# Shaping a minibinder against an ArsR-type helix-turn-helix protein

The target was an ArsR-type helix-turn-helix domain protein from an unclassified Chloroflexota bacterium.

Target sequence, possibly one domain of the full protein: MNEKPETRISSMLTQIQQPARMQILLIIGESETCVCHIEAIIGMRQATISQHLMGLRKAGLVSTRRDGRHIYYRLTKPEIIKLLHHAARVVEISPDALDHFSLKPFPGCTCPQCNPDPDRKSVC

The starting minibinder, 78 residues long: SDDDEEVVEDMEIIFYEYYDDESDDLLDKAANGDEEAAEELFKRFQERMKEFMENNPEFTEEPIRRAFDEILEERRRQ

This is the structural model for those sequences.
Amino acid sequence: MNEKPETRISSMLTQIQQPARMQILLIIGESETCVCHIEAIIGMRQATISQHLMGLRKAGLVSTRRDGRHIYYRLTKPEIIKLLHHAARVVEISPDALDHFSLKPFPGCTCPQCNPDPDRKSVC
Amino acid sequence: SDDDEEVVEDMEIIFYEYYDDESDDLLDKAANGDEEAAEELFKRFQERMKEFMENNPEFTEEPIRRAFDEILEERRRQ
Repeated sequence: MNEKPETRISSMLTQIQQPARMQILLIIGESETCVCHIEAIIGMRQATISQHLMGLRKAGLVSTRRDGRHIYYRLTKPEIIKLLHHAARVVEISPDALDHFSLKPFPGCTCPQCNPDPDRKSVC
Repeated sequence: SDDDEEVVEDMEIIFYEYYDDESDDLLDKAANGDEEAAEELFKRFQERMKEFMENNPEFTEEPIRRAFDEILEERRRQ
């Protein structure tokens, strides 16, 4: 059975319909992020965040890069951020309400992305 | 098979997601032939994988062991 355009779009939307996955995508944005960074912002258990990331990875929406003992996630399709901003407009929420996830590196996080100092010891 | 390789890759990602300084010490000892350190590290890896195993029946002990052996081999080459 060939896949209709609306079925493909529906499948992608199904993968990101959970609020936690929207938050994860927004946190990653156009950068690379570790699970510890996402956990520090959202406050969910790391195991739950990792399960969401695995689902997003299998859906082709994020990819991983390993540097030593650290795993970094990045968006394979950054256009999805623009999609979320447009969805916010549809439900009459200012797109600026979504921007707090794209703030500077989180100072309390010791992951290499937030603290690129040579001391790579981190909880990530 | 391709499915087995994907499961092994997934397990390697999860291994490093739950990796801490104590895991690093155990991995160094295991890479230098300490069998007790290797078994302890493997048991911790299985414990960390527990939630994923409950939701993903393809995550059985054999693929987990294979992913662990690859991680050890990689460390030995360093």

The site on the target had a helical patch of A47, S50, Q51 and M54 beside strands carrying T64, I71 and Y73, with positive charge supplied by R45, R57, K58, R66 and R69. The binder met it mainly through helices 1 and 3. Every structure and change in binding described here was predicted by computation rather than observed in an experiment. All swaps were made in the binder.

## Helices 2 and 3

The first design carried D28→E, and predicted binding was essentially unchanged. Neither acid made a lasting contact with the target from this helix 2 position. The binder's E51 picked up a contact with target A47 to no evident benefit, and the starting sequence remained the current lead.

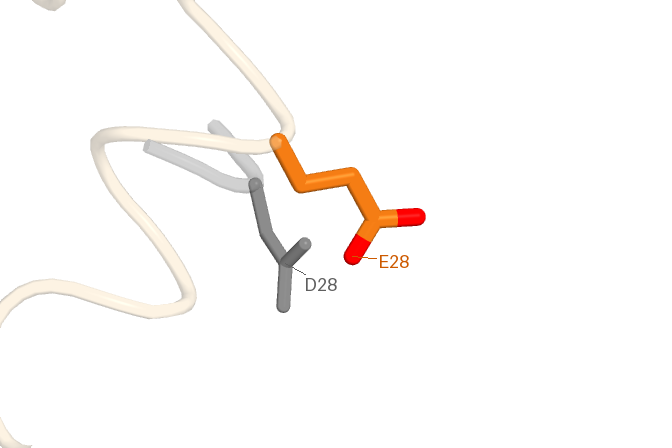
D28→E is shown with the old side chain gray and the new one orange; target residues, blue in close-ups, are too distant to be drawn here. In every panel, a dashed line is a polar contact in that particular model; the description keeps to bonds found in a majority of the models.

N55→E, in helix 3, gave stronger predicted binding and became the current lead. The asparagine had only grazed target Q51, whereas glutamate lay against it. Binder F52 also gained target A47, while binder E6 lost its salt bridge to target K58. The longer reach probably helped, as might an extra negative charge near so basic a site.

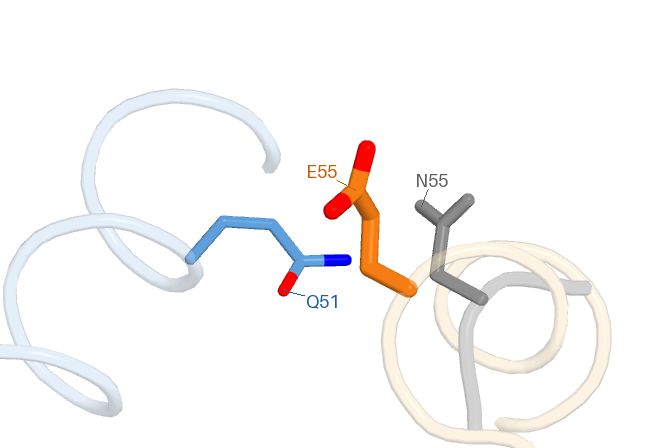
N55→E is shown beside target Q51.

## The hydrophobic side chains of helices 1 and 3

With Y16→W in helix 1, predicted binding was weaker. Tyrosine had rested on target R66 and I71, and the larger indole kept both and added R69. Elsewhere, binder E51 gained a salt bridge to target R45 and binder F52 came off target Q51. These contacts offered no clear explanation for the loss.

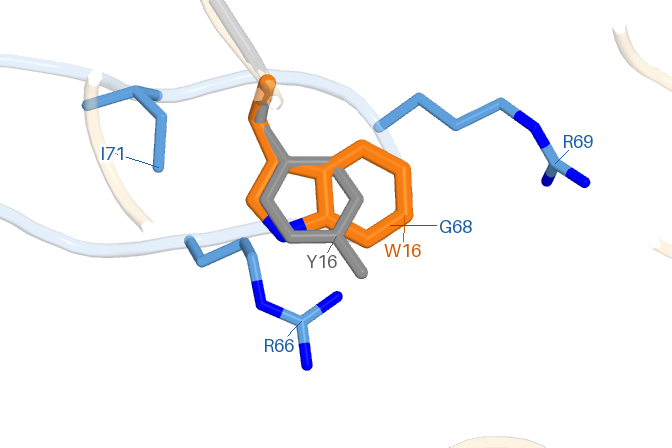
Y16→W is shown with target R66, G68, R69 and I71.

The pair I14→L + F52→Y weakened predicted binding. In helix 1, isoleucine had leaned on target M54, but leucine only brushed S50. In helix 3, phenylalanine had covered target A47, S50, Q51 and M54, and tyrosine kept just Q51 and M54. Binder Y18 also lost its hold on target Q46 and the A47 backbone. Either swap could have been responsible.

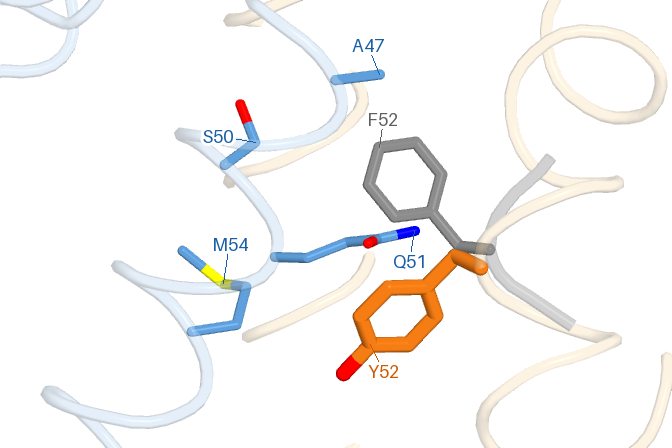
F52→Y is shown against target A47, S50, Q51 and M54.

On its own, F52→Y made predicted binding much weaker. The ring again lost target A47, and binder E17 lost a backbone hydrogen bond with target Q46. Tyrosine adds only a hydroxyl, but that group needs room and a polar partner, which this patch probably could not offer. The milder loss in the previous design hinted that L14 had softened the damage.

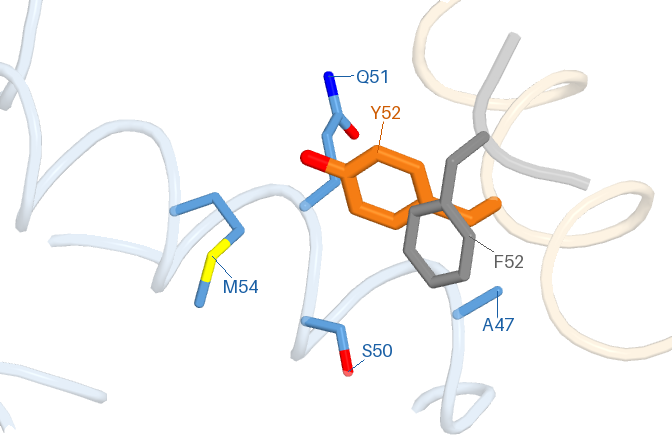
F52→Y is shown with target A47, S50, Q51 and M54 nearby.

## The acidic side chains and their neighbours

Predicted binding was weaker after E51→L in helix 3. The glutamate had made only glancing contact with target R45, A47 and Q51. The leucine design gained a backbone hydrogen bond from this position to target Q51, while binder Y18 left target Q46. Even a loosely placed acid may have been useful near the arginine's positive charge.

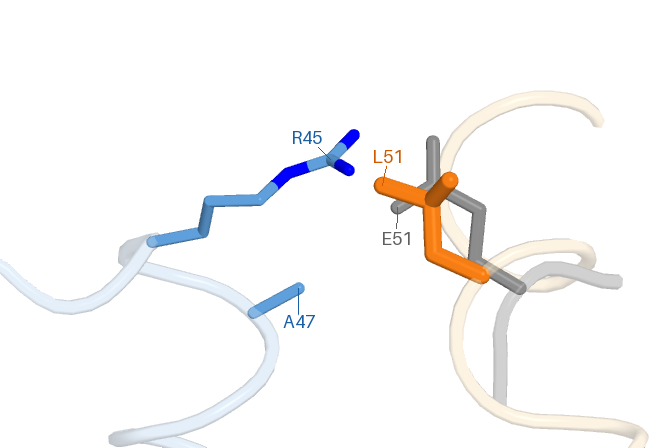
E51→L is shown near target R45 and A47.

Two helix 1 swaps, E9→D + I13→L, led to weaker predicted binding. Aspartate, one methylene shorter than glutamate, gave up the salt bridge to target R57. Leucine kept isoleucine's contacts with target R57 and T64 and added I71, which binder E17 ceased to touch. The lost bridge was a plausible cause, but neither swap was tested alone.

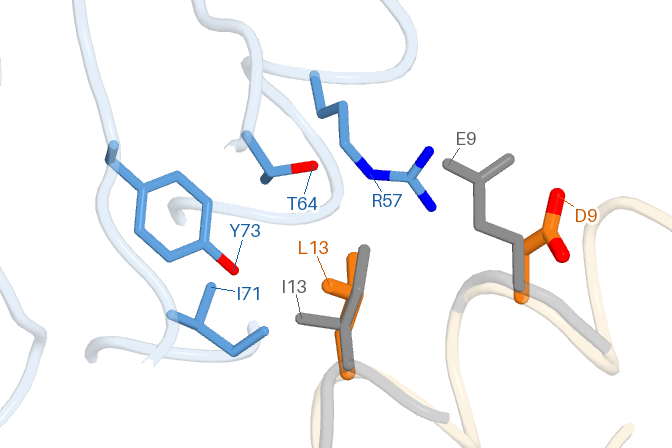
E9→D + I13→L is shown with target R57, T64, I71 and Y73.

D28→E, now on the lead carrying E55, gave weaker predicted binding. The position still had no stable partner on the target. Binder E51 gained a salt bridge to target R45 and binder F52 lost target Q51, but these distant shifts did not readily explain why a formerly neutral swap now carried a cost.

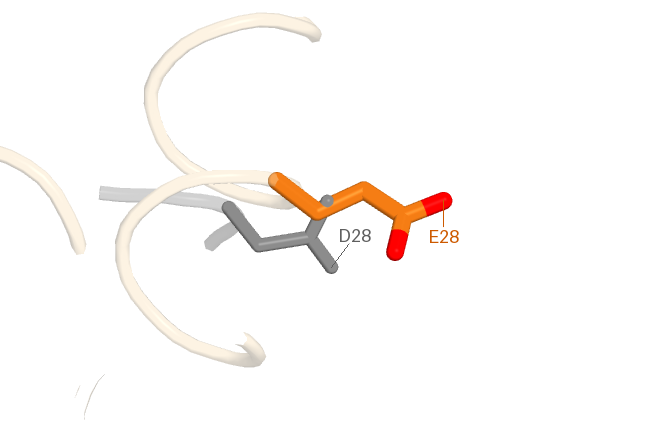
D28→E is shown with no target residue close enough to draw.

For E9→F + N56→A, predicted binding was far weaker. Phenylalanine lay against target R57 but could not replace the salt bridge. In the loop after helix 3, N56 had hydrogen-bonded to target Q51 and K58 and touched M54, and alanine did none of this. Binder Y18 and F52 also lost their contacts with target A47. Stripping polar partners from two places probably added up, though the shares could not be separated.

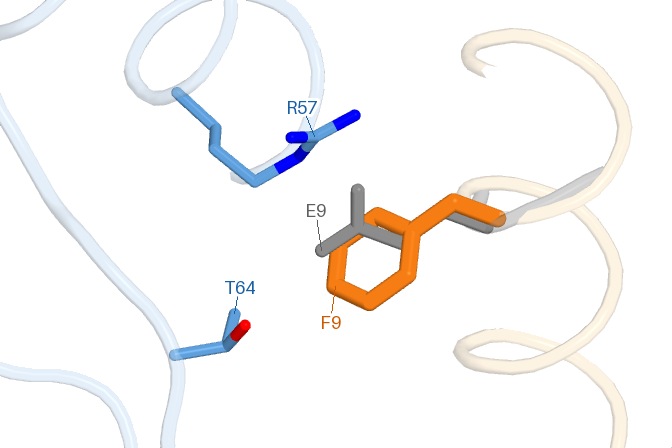
E9→F is shown beside target R57 and T64.

## Along the target helix from Q46 to K58

I13→M + F52→Y left predicted binding much weaker. In the current lead, I13 sat on target R57 and T64, and F52 on the helical patch. This design could not be placed reliably on the target, so there were no new contacts to interpret. The tyrosine was the likely culprit, having been so costly alone, and methionine's effect remained unknown.

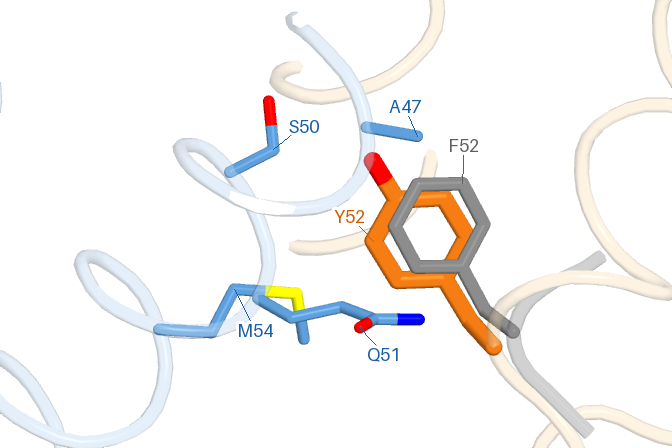
F52→Y is shown with target A47, S50, Q51 and M54.

After E9→A + Y18→W, both in helix 1, predicted binding stayed about level, and the current lead was kept. Alanine lost the salt bridge to target R57. Tryptophan only skimmed target Q46 and lost tyrosine's hydrogen bond to the A47 backbone. New contacts may have compensated, since binder R48 hydrogen-bonded to target Q46 and binder E17 settled against target Y73. The E9 bridge was evidently dispensable in this setting.

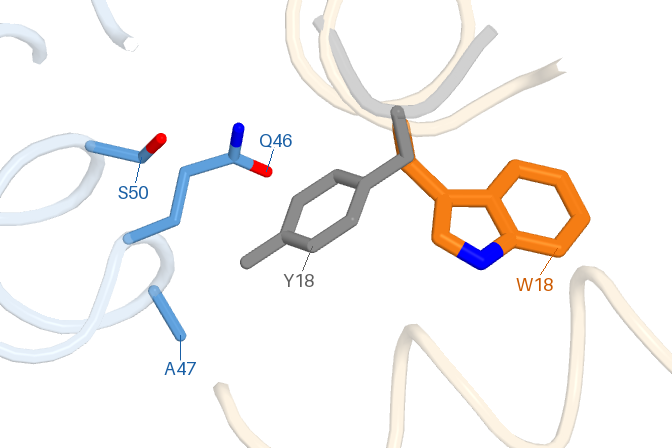
Y18→W is shown near target Q46, A47 and S50.

F52→L produced weaker predicted binding. Leucine held target A47, Q51 and M54 but no longer reached S50. It was less costly than tyrosine alone had been, suggesting that the patch preferred a wholly nonpolar side chain and was best covered by a flat ring.

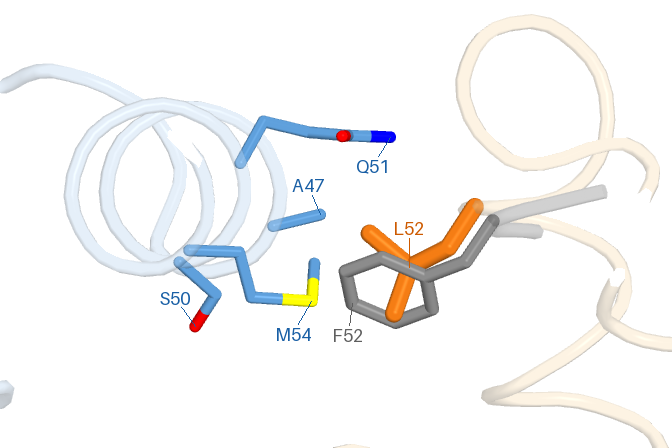
F52→L is shown against target A47, S50, Q51 and M54.

With F52→G + E58→L, predicted binding became far weaker. Glycine left only a faint contact with target Q51 where the ring had spanned the patch, and leucine in the binder's loop gave up a salt bridge to target K58. The missing ring probably mattered greatly, although the lost charge could have contributed.

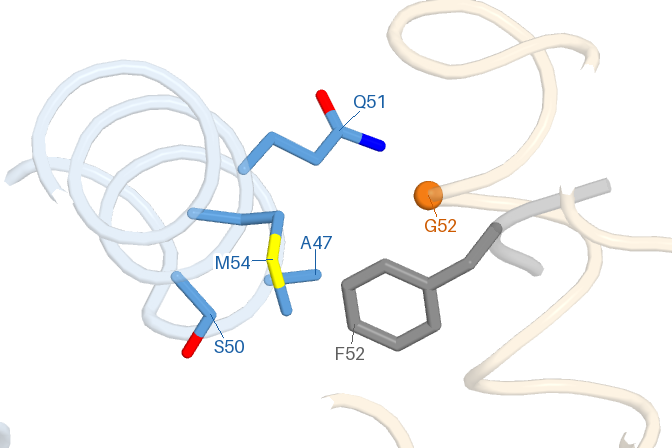
F52→G is shown facing target A47, S50, Q51 and M54.

## Helix 3 near target R45

R48→I strengthened predicted binding and joined E55 in the current lead. Neither side chain made a persistent target contact from this helix 3 position, but nearby binder E51 gained a salt bridge to target R45. That bridge had also appeared in designs predicted to bind more weakly, so it was unlikely to be the whole explanation. Removing an arginine may have eased repulsion from the basic site, or freed E51 from a competing charge one turn away.

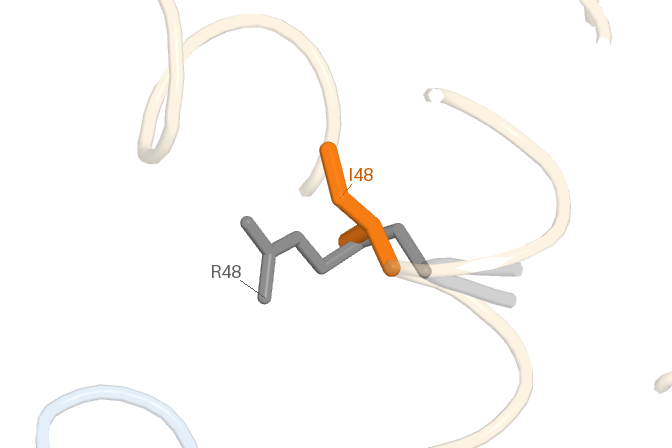
R48→I is shown with no target residue near enough to draw.

Predicted binding was much weaker for E51→L + F52→Y. Glutamate had been paired with target R45 and resting on A47, while leucine found no regular partner. Tyrosine once more lost target A47, and binder F59 left target M54. Binder E55 took over the bridge to R45 without rescuing the design, consistent with each swap having been unfavorable alone.

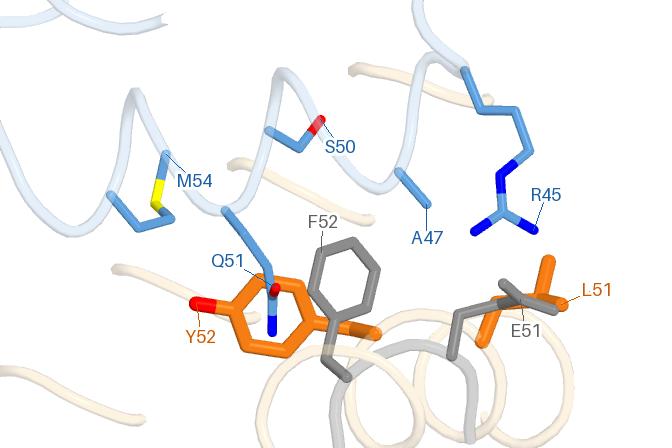
E51→L + F52→Y is shown with target R45, A47, S50, Q51 and M54.

## Helix 1 between target M54 and R69

I14→L + Y16→W gave stronger predicted binding, and both swaps entered the current lead. Leucine packed against target M54, which isoleucine had by then only grazed. Tryptophan again added target R69 to R66 and I71. The gain came even though binder Y18 lost its hydrogen bond to target A47 and binder F52 left target Q51. Because tryptophan alone had weakened predicted binding in an earlier lead, its value may have depended on L14 or I48, or leucine may have supplied the gain. No design separated these possibilities.

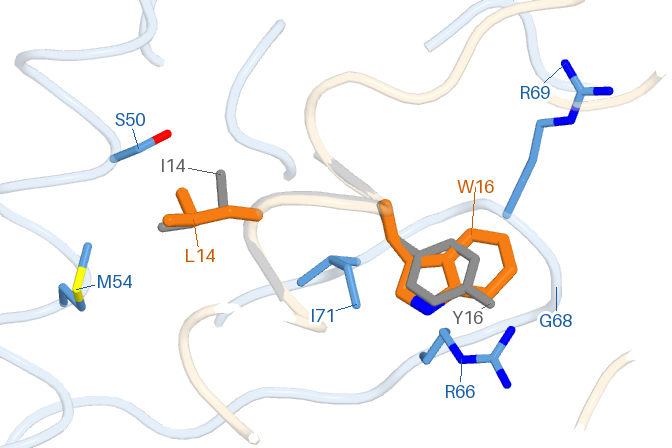
I14→L + Y16→W is shown with target S50, M54, R66, G68, R69 and I71.

## The interface as a whole

The best design carried I14→L + Y16→W + R48→I + N55→E, and its predicted binding was far stronger than that of the start, with a confidently modelled interface.

Its sequence: SDDDEEVVEDMEILFWEYYDDESDDLLDKAANGDEEAAEELFKRFQEIMKEFMEENPEFTEEPIRRAFDEILEERRRQ

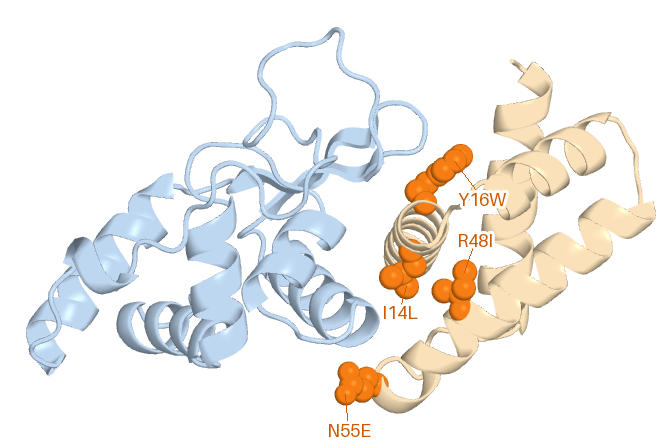
The whole complex is shown with the target pale blue, the binder pale orange and the side chains that differ from the start as orange spheres.

The predictions favored a hydrophobic centre with an acidic surround. The clearest preference was for phenylalanine at binder position 52, over target A47, S50 and M54. Helix 1 supplied further nonpolar contact, with I13 on target R57, T64 and I71, and, favored as a pair, L14 on target M54 and W16 across R66, R69 and I71. Binder E17 hydrogen-bonded to target Q46, S50 and Y73, though it was never swapped.

Around this centre, binder acids met target bases: E9 and D10 with R57, D21 and D24 with R69, E51 with R45, E58 with K58, and E74 with R66. Of these, only E51 was tested alone, and it was preferred to leucine. Target Q51 was served by glutamate at binder position 55 and asparagine at 56, and isoleucine was favored over arginine at binder position 48.

The predictions argued most firmly against adding a hydroxyl to binder F52 or shrinking it. They also disfavored leucine at binder position 51 and, on the less direct evidence of paired swaps, nonpolar replacements for N56 and E58.